The target was a glutaredoxin from Bacillales, a member of a family of small redox proteins. The binder was a 124-residue nanobody, set against a site where a helical region lies beside several strands and a short loop.

Target sequence: MQVKFYTRNKCHLCEKAKVILSELKSEFDFDLEEIDIDSDDKLTEFYGIMIPVVVIDGEEVQYGQIEKDFLVKRLQKKISFF

Starting nanobody: QVQLQESGGGLEQAGDSLRLSCAASGLTIGNHTMGWFRQAPGKEREFVAYIAGLLARTYYTNSVKGRFTISRDNAKNTVYLQMNSLKPEDTAVYYCARGKEVPVADSEDDYDYWGQGTQVTVSS

In silico complex, binder last:
Amino acid sequence: MQVKFYTRNKCHLCEKAKVILSELKSEFDFDLEEIDIDSDDKLTEFYGIMIPVVVIDGEEVQYGQIEKDFLVKRLQKKISFF
Amino acid sequence: QVQLQESGGGLEQAGDSLRLSCAASGLTIGNHTMGWFRQAPGKEREFVAYIAGLLARTYYTNSVKGRFTISRDNAKNTVYLQMNSLKPEDTAVYYCARGKEVPVADSEDDYDYWGQGTQVTVSS
């Protein structure tokens, strides 16, 4: 299970989301890839007004205000299908 | 079994409308990138449209802008292509596909699950 986290420097919501994802990584077994959208003009253009964005296995699941309880339910749903 | 299944193709006259459906089983459409491609006889398969992400962003190849509309219904796990003002040049096999984890998805190489295709034929 892969989780991608699209983020930007100097982003308050992104820092809050990063804390949430770090807590979840200690509870769930997933690979976390943190992607700076300013490293690629296409990413900046695509995500610039949405950040932070959480993607689980290629599906955007939440953006902007990231809520831990919502992500827990999505991660538990993925595990339940094993 | 993972499957994308297109339906709704057929024979139409120029100027008519047709709606294609792409139903998924064994995988979730959700907020994934979903695309439509088409292949006319003797030509390479070409991008038509995609719908992507939480905001349901849509993009169209220039030849179909204003005539075709991509949409999705997550409750039915289905993507649609509404084709209005059909032209003989729209004659092709239409394929539904689900994108890989790339944000911009207008190339065949951006997709990893493909349907079998549905034939659309438009006569003058």

Numbering runs sequentially along each chain and follows no antibody scheme. Every structure and binding effect described here was computed, not measured.

On the target, the helical side offered the hydrophobic L43, F46, Y47 and M50. The loop at D57 and G58 led into a strand running from the acidic E59 and E60 to Y63, with K4 on another strand. The nanobody met this surface with all three of its binding loops, CDR1, CDR2 and CDR3. Each mutant was built from, and compared with, the best design so far, called the reference.

The first mutant combined G to N at position 53 with R to Y at position 57, and in predicted binding the reference had a large advantage. In CDR2, G53 had grazed the target's E60, while R57 had rested against the target's F46 and hydrogen-bonded to its backbone. The mutant could not be placed reliably on the target, so either replacement might have been responsible.

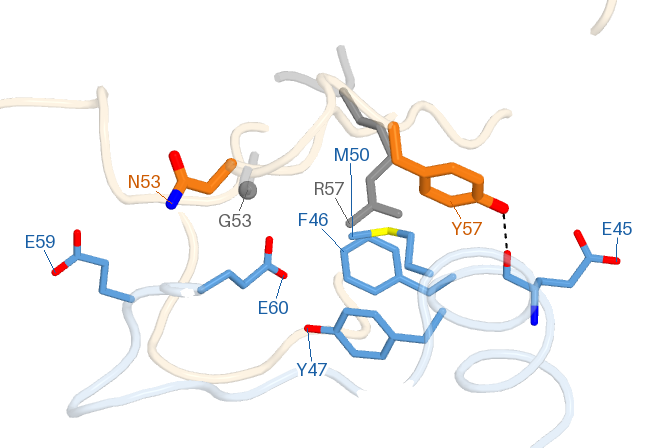
G to N at position 53 and R to Y at position 57, with old side chains in gray, new ones in orange and target residues, including F46 and E60, in blue. These views use one predicted model apiece and draw its polar contacts as dashes; some don't hold up in repeat predictions, and the text doesn't count them.

Changing N to L at position 31 and H to L at position 32 seemed to hurt predicted binding badly. These CDR1 residues had hydrogen-bonded to the target's backbone, N31 at E60 and H32 at G58. Leucine side chains cannot make such bonds, but with no dependable model of the new complex, the cause stayed open.

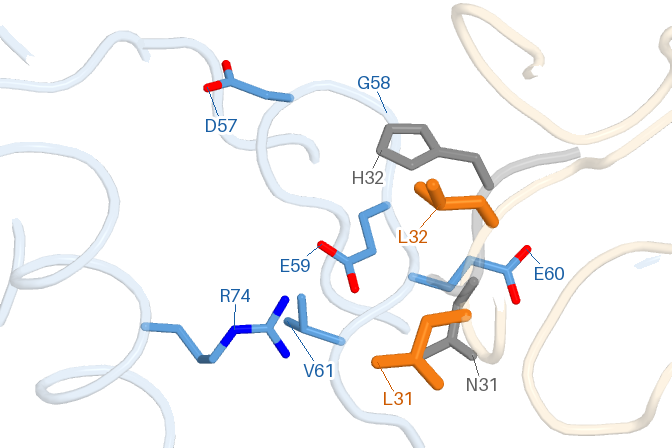
N to L at position 31 and H to L at position 32, near the target's G58, E59 and E60.

Relative to the reference, Y to L at position 50 made the modelled interaction weaker. This CDR2 tyrosine had only brushed the target's F46, and the mutant's placement was uncertain, so contacts explained little. The ring may have helped support the nanobody's own loops.

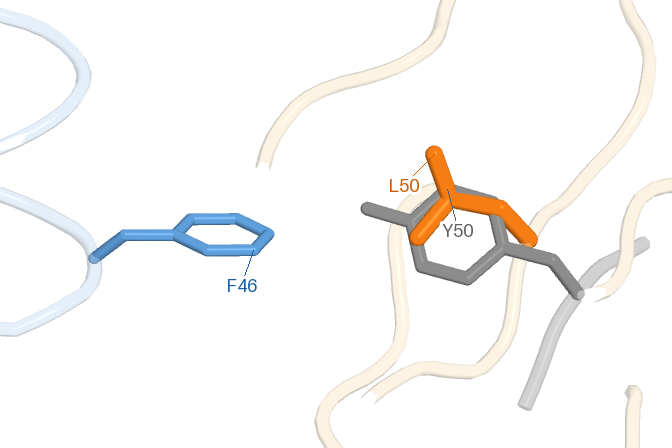
Y to L at position 50, with the target's F46.

The expected effect of L to I at position 54 was stronger binding. Like leucine, isoleucine lay along the target's E60, V61, Q62 and Y63, with its backbone hydrogen-bonded to E60. Elsewhere, the binder's E101 lost its close packing against the target's K4. These contacts did not explain the gain, though isoleucine branches nearer the backbone and favors extended conformations, which may have suited a CDR2 segment lying against a strand. This mutant became the reference.

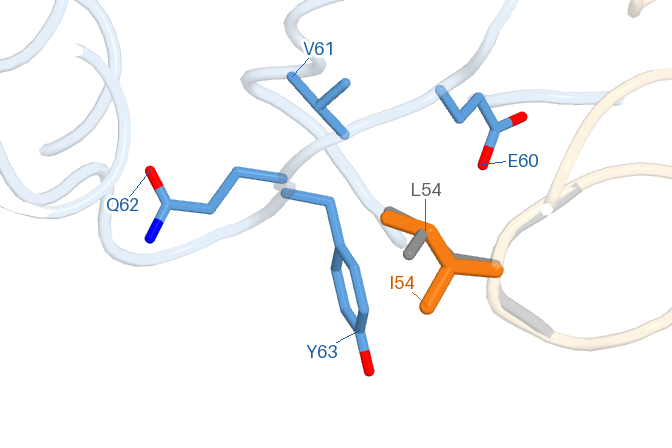
L to I at position 54, beside the target's E60, V61, Q62 and Y63.

G to Q at position 53 with V to Y at position 102 lost to the reference by a wide margin in predicted binding. V102, in CDR3, had sat against the target's F46 and E60, and the binder's G53 had also been near E60. No trustworthy arrangement emerged for the mutant. Enlarging both residues may have crowded that part of the interface.

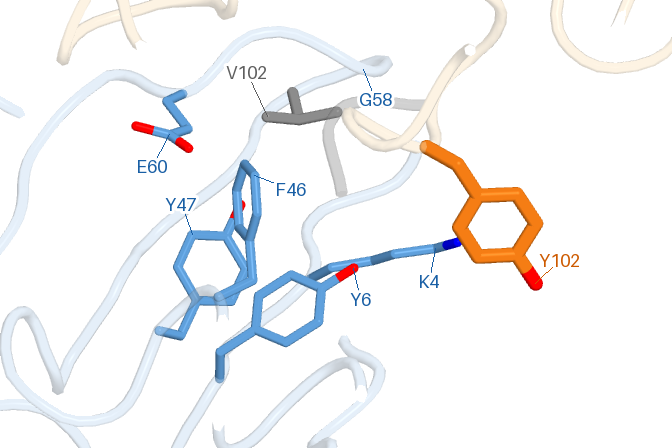
V to Y at position 102, overlaid on the earlier design's pose near the target's F46, Y47 and E60.

Replacing N with Y at position 31 and H with F at position 32 seemed to help predicted binding. Y31 kept the backbone hydrogen bond to the target's E59 and still leaned on E60, though no longer on E59. F32 covered the target's G58 and E59 as histidine had. The old hydrogen bonds to the target's backbone were gone, suggesting that broad aromatic surfaces could more than make up for them. Both replacements were carried forward, with their separate contributions unknown.

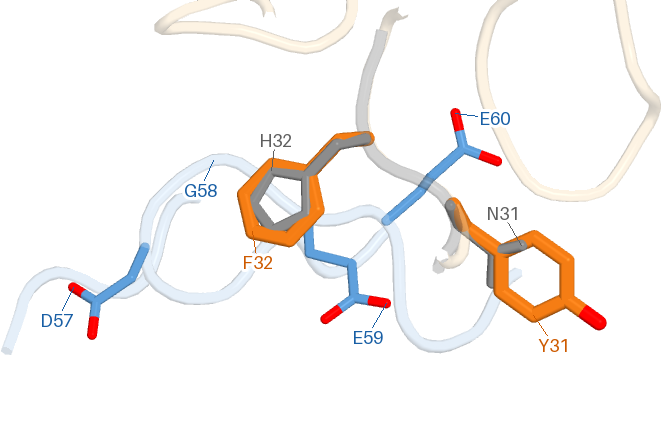
N to Y at position 31 and H to F at position 32, with the target's D57 through E60.

Against the updated reference, F to Y at position 32 with I to Y at position 54 made the computed interaction much weaker. Y32 kept its predecessor's contacts and added a hydrogen bond to the target's K78. Y54 gained one to the backbone of the target's V61 but lost contact with Q62, and the binder's L55 came away from the target's Y63. Disturbed packing along the strand may have outweighed the added hydrogen bonds.

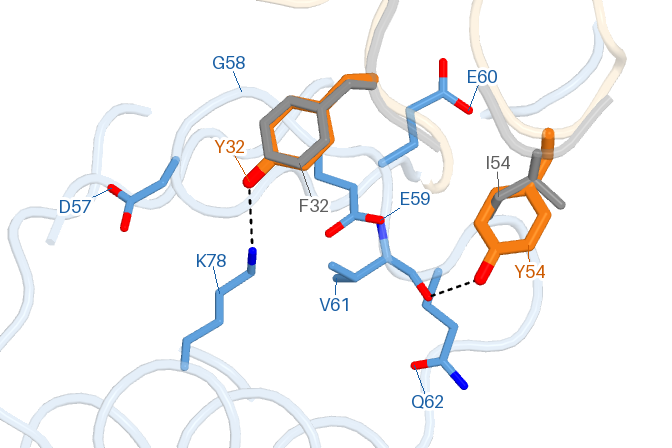
F to Y at position 32 and I to Y at position 54, with target residues including V61, Q62 and K78.

The predicted effect of G to Q at position 30 and G to Y at position 53 was far weaker binding. The glycines had made only glancing contact with the target's E59 and E60, respectively, and the mutant had no well-defined position on the target. Glycine fits tight spaces and unusual backbone turns, and either property could have mattered.

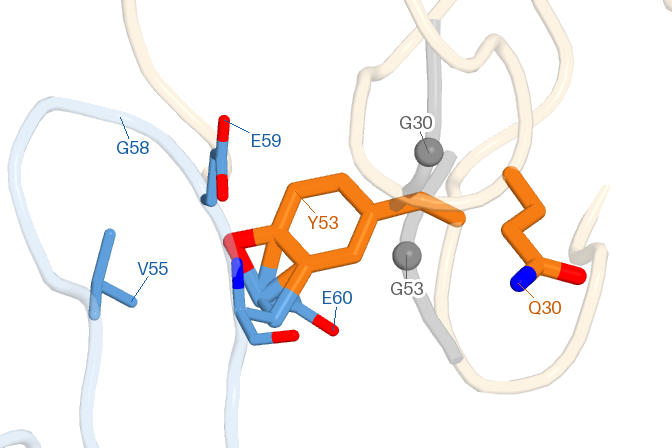
G to Q at position 30 and G to Y at position 53, near the target's E59 and E60.

With F to R at position 32 and K to R at position 100, the binding prediction strongly favored the reference. R32 hydrogen-bonded to the backbone of the target's D57 but gave up the ring's packing against G58 and E59, and the binder's Y31 slipped off the target's E60. K100 had skimmed the target's G58, whereas R100 made no lasting contact. A positive charge near acidic residues was apparently a poor trade for that packing.

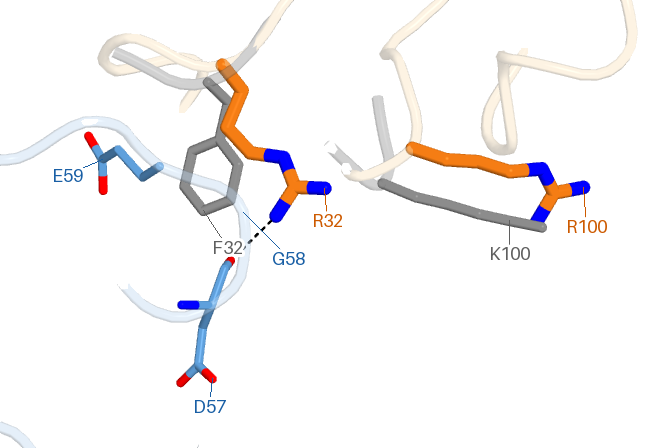
F to R at position 32 and K to R at position 100, beside the target's D57, G58 and E59.

Changing G to S at position 30 and L to F at position 55 appeared to hurt modelled binding severely. L55 had nestled against the target's M50 and Y63, while G30 had hardly met its E59. A rigid ring might have fitted worse than leucine, but the new complex was too uncertain to show this or to clear the serine of blame.

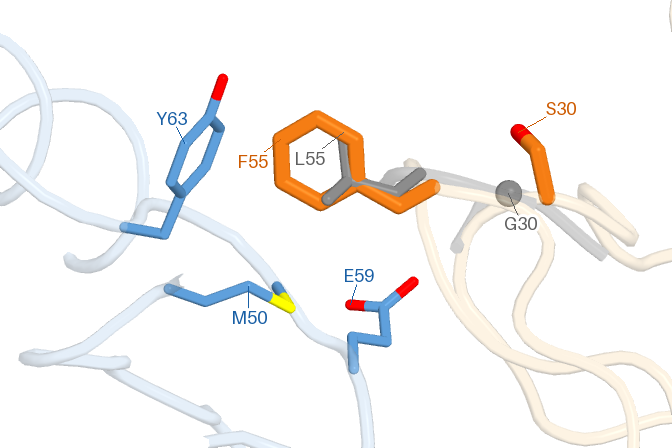
G to S at position 30 and L to F at position 55, with the target's M50, E59 and Y63.

Compared with the reference, Y to W at position 50 plus G to A at position 53 greatly weakened the predicted interaction. The original residues had lightly touched the target's F46 and E60, respectively, and no reliable contacts could be assigned to their replacements. Both added bulk, perhaps where CDR2 had little room for it.

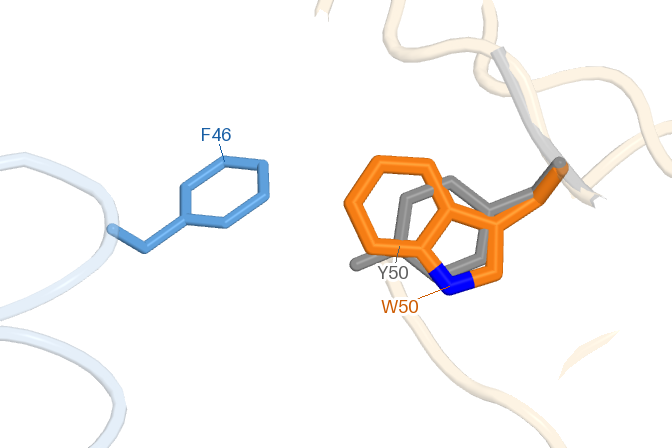
Y to W at position 50, overlaid on the earlier design's pose beside the target's F46.

R to K at position 57 together with P to F at position 103 was expected to strengthen binding. K57 preserved arginine's packing against the target's F46 and the hydrogen bond to its backbone. In CDR3, P103 had contacted the target's Y6, L43, F46 and Y47. F103 kept L43 and F46, left the tyrosines and reached K42, while the binder's E101 settled back against the target's K4. A phenyl ring plausibly suited the hydrophobic helix surface, although neither replacement was tested alone. Both joined the reference.

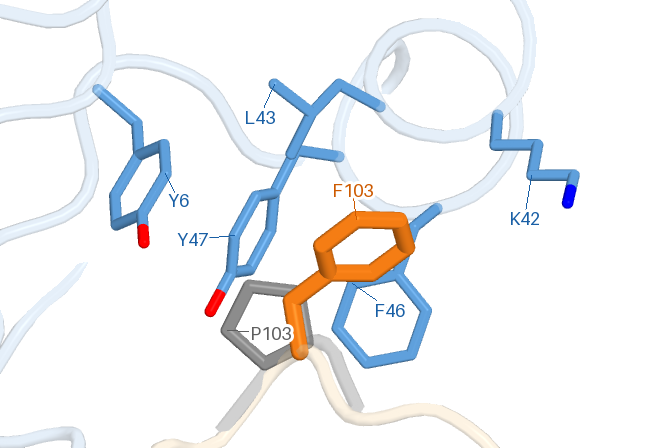
P to F at position 103, among the target's Y6, K42, L43, F46 and Y47.

F to L at position 32 with A to N at position 52 left the reference far ahead in computed binding. F32 had lain over the target's G58 and E59, and A52 had just reached its F46. The mutant found no convincing placement. Losing the flat ring or putting a larger, polar group near F46 could each have been costly.

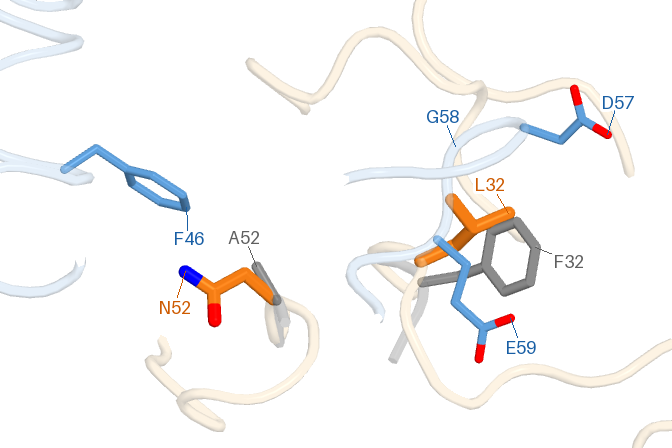
F to L at position 32 and A to N at position 52, overlaid on the earlier pose with the target's F46, G58 and E59.

The pairing of F to Y at position 32 and I to P at position 54 seemed to do great harm to predicted binding. F32 had covered the target's G58 and E59, and I54 had made a backbone hydrogen bond to its E60. Proline lacks a backbone NH and restricts the chain's shape, so it may have disrupted the fit to the strand, though no reliable structure was available to confirm it.

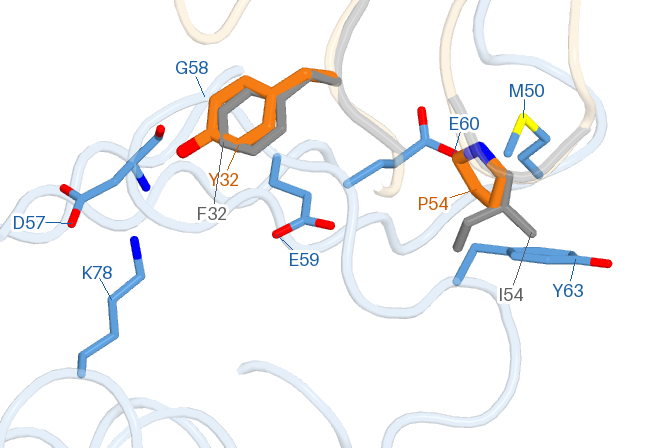
F to Y at position 32 and I to P at position 54, overlaid on the earlier pose with the target's G58, E59, E60 and Y63.

Relative to the reference, E to Y at position 101 made the modelled interaction much weaker. The CDR3 glutamate had lain against the target's K4 and formed a salt bridge with it, which neutral tyrosine could not do. The mutant's placement was unresolved, but this lone replacement suggested that the charge pair mattered.

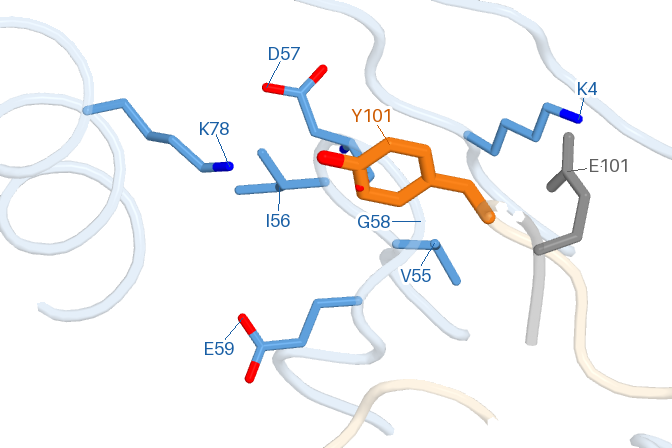
E to Y at position 101, overlaid on the earlier pose near the target's K4, D57 and G58.

The computed effect of F to L at position 32 and G to D at position 53 was far weaker binding. Leucine removed the ring that had covered the target's G58 and E59, and aspartate added a negative charge where glycine had approached the target's acidic E60. Either could have hurt, but the complex was too poorly defined to tell.

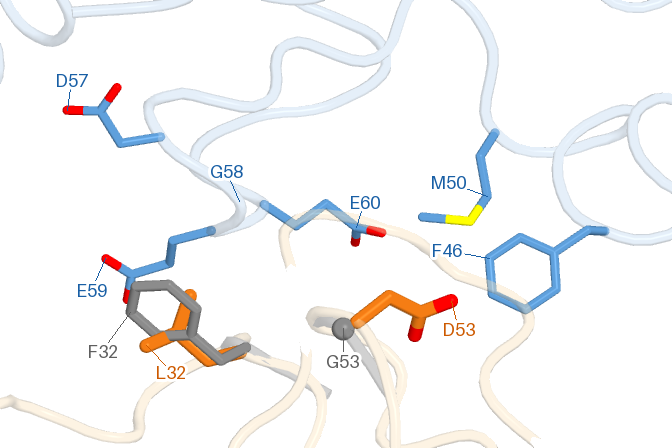
F to L at position 32 and G to D at position 53, overlaid on the earlier pose with the target's G58, E59 and E60.

Against E to R at position 101 with F to Y at position 103, the reference had the advantage in predicted binding. R101 lost the salt bridge to the target's K4 and found no stable partner, as might be expected of like charges. Y103 held on to the target's L43 and F46 but not K42, and the binder's V102 lost contact with the target's E59. Either replacement could have contributed.

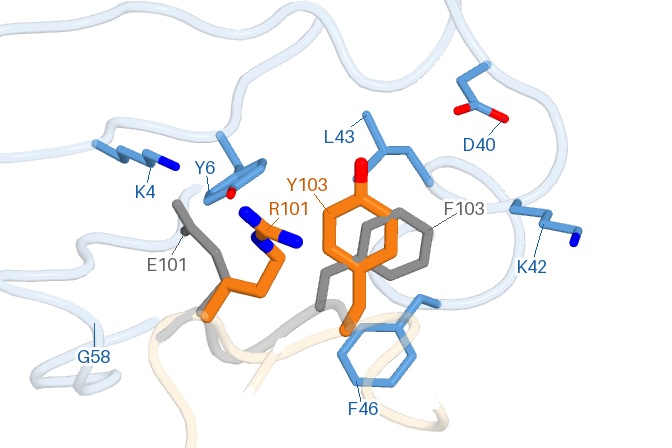
E to R at position 101 and F to Y at position 103, with the target's K4, K42, L43 and F46.

On its own, F to N at position 32 seemed to hurt modelled binding badly. Asparagine still touched the target's E59 but no longer covered G58, and the binder's Y31 lost its packing against the target's E60. A small polar side chain apparently could not stand in for the ring.

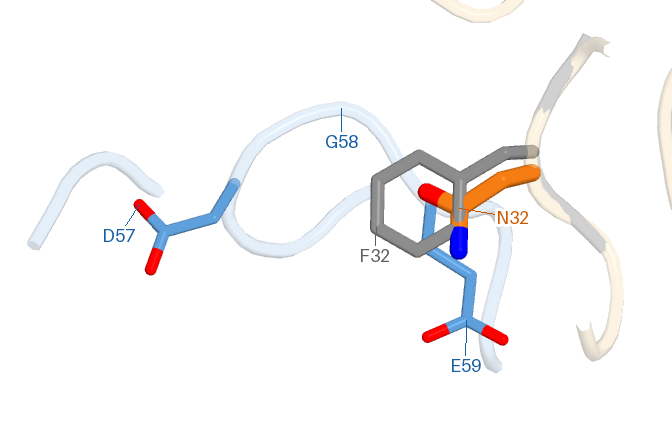
F to N at position 32, beside the target's D57, G58 and E59.

Compared with the reference, Y to F at position 31 plus G to S at position 53 made the predicted interaction much weaker. Y31 had leaned on the target's E60 and hydrogen-bonded through its backbone to E59, while G53 had grazed E60. The mutant could not be positioned with confidence, so neither the lost hydroxyl nor the added serine could be singled out.

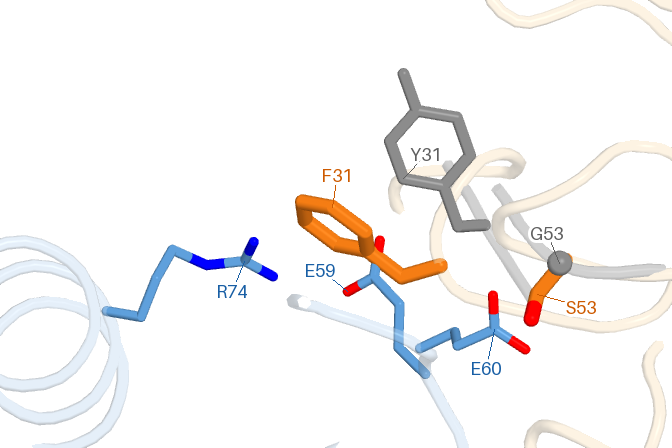
Y to F at position 31 and G to S at position 53, overlaid on the earlier pose with the target's E59, E60 and R74.

The best design overall carried N to Y at position 31, H to F at position 32, L to I at position 54, R to K at position 57 and P to F at position 103. It was predicted to bind far better than the starting nanobody, with moderate confidence in the modelled interface.

Final nanobody: QVQLQESGGGLEQAGDSLRLSCAASGLTIGYFTMGWFRQAPGKEREFVAYIAGILAKTYYTNSVKGRFTISRDNAKNTVYLQMNSLKPEDTAVYYCARGKEVFVADSEDDYDYWGQGTQVTVSS

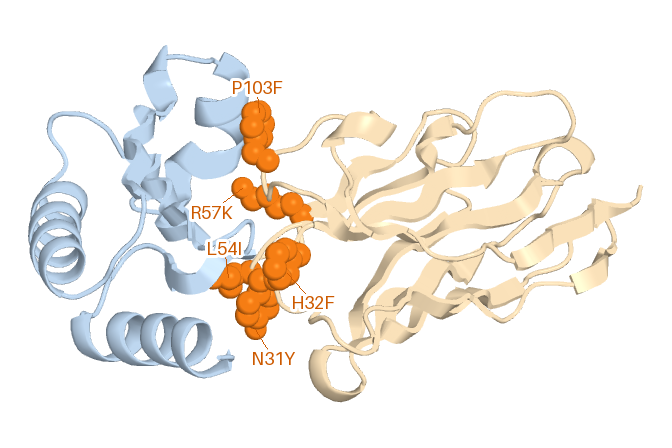
The whole final complex, with the target in pale blue, the nanobody in pale orange and side chains that differ from the start as orange spheres.

For this target, the predictions favored aromatic rings at binder positions 31 and 32, over the target's G58 to E60, and branched aliphatic side chains at 54 and 55, with isoleucine along the target's strand and leucine against its M50 and Y63. Around the target's F46, they favored lysine at 57, a compact valine at 102 and phenylalanine at 103. Glutamate at 101 supplied the opposite charge for the target's K4.

The predictions argued against giving up the ring at binder position 32, the acid at 101 or the tyrosine at 50. With less certainty, because these replacements always came with another, they also disfavored tyrosine or proline at 54 and any loss of the glycines at 30 and 53. Those glycines made little contact with the target, yet every mutant that replaced one was predicted to bind far worse.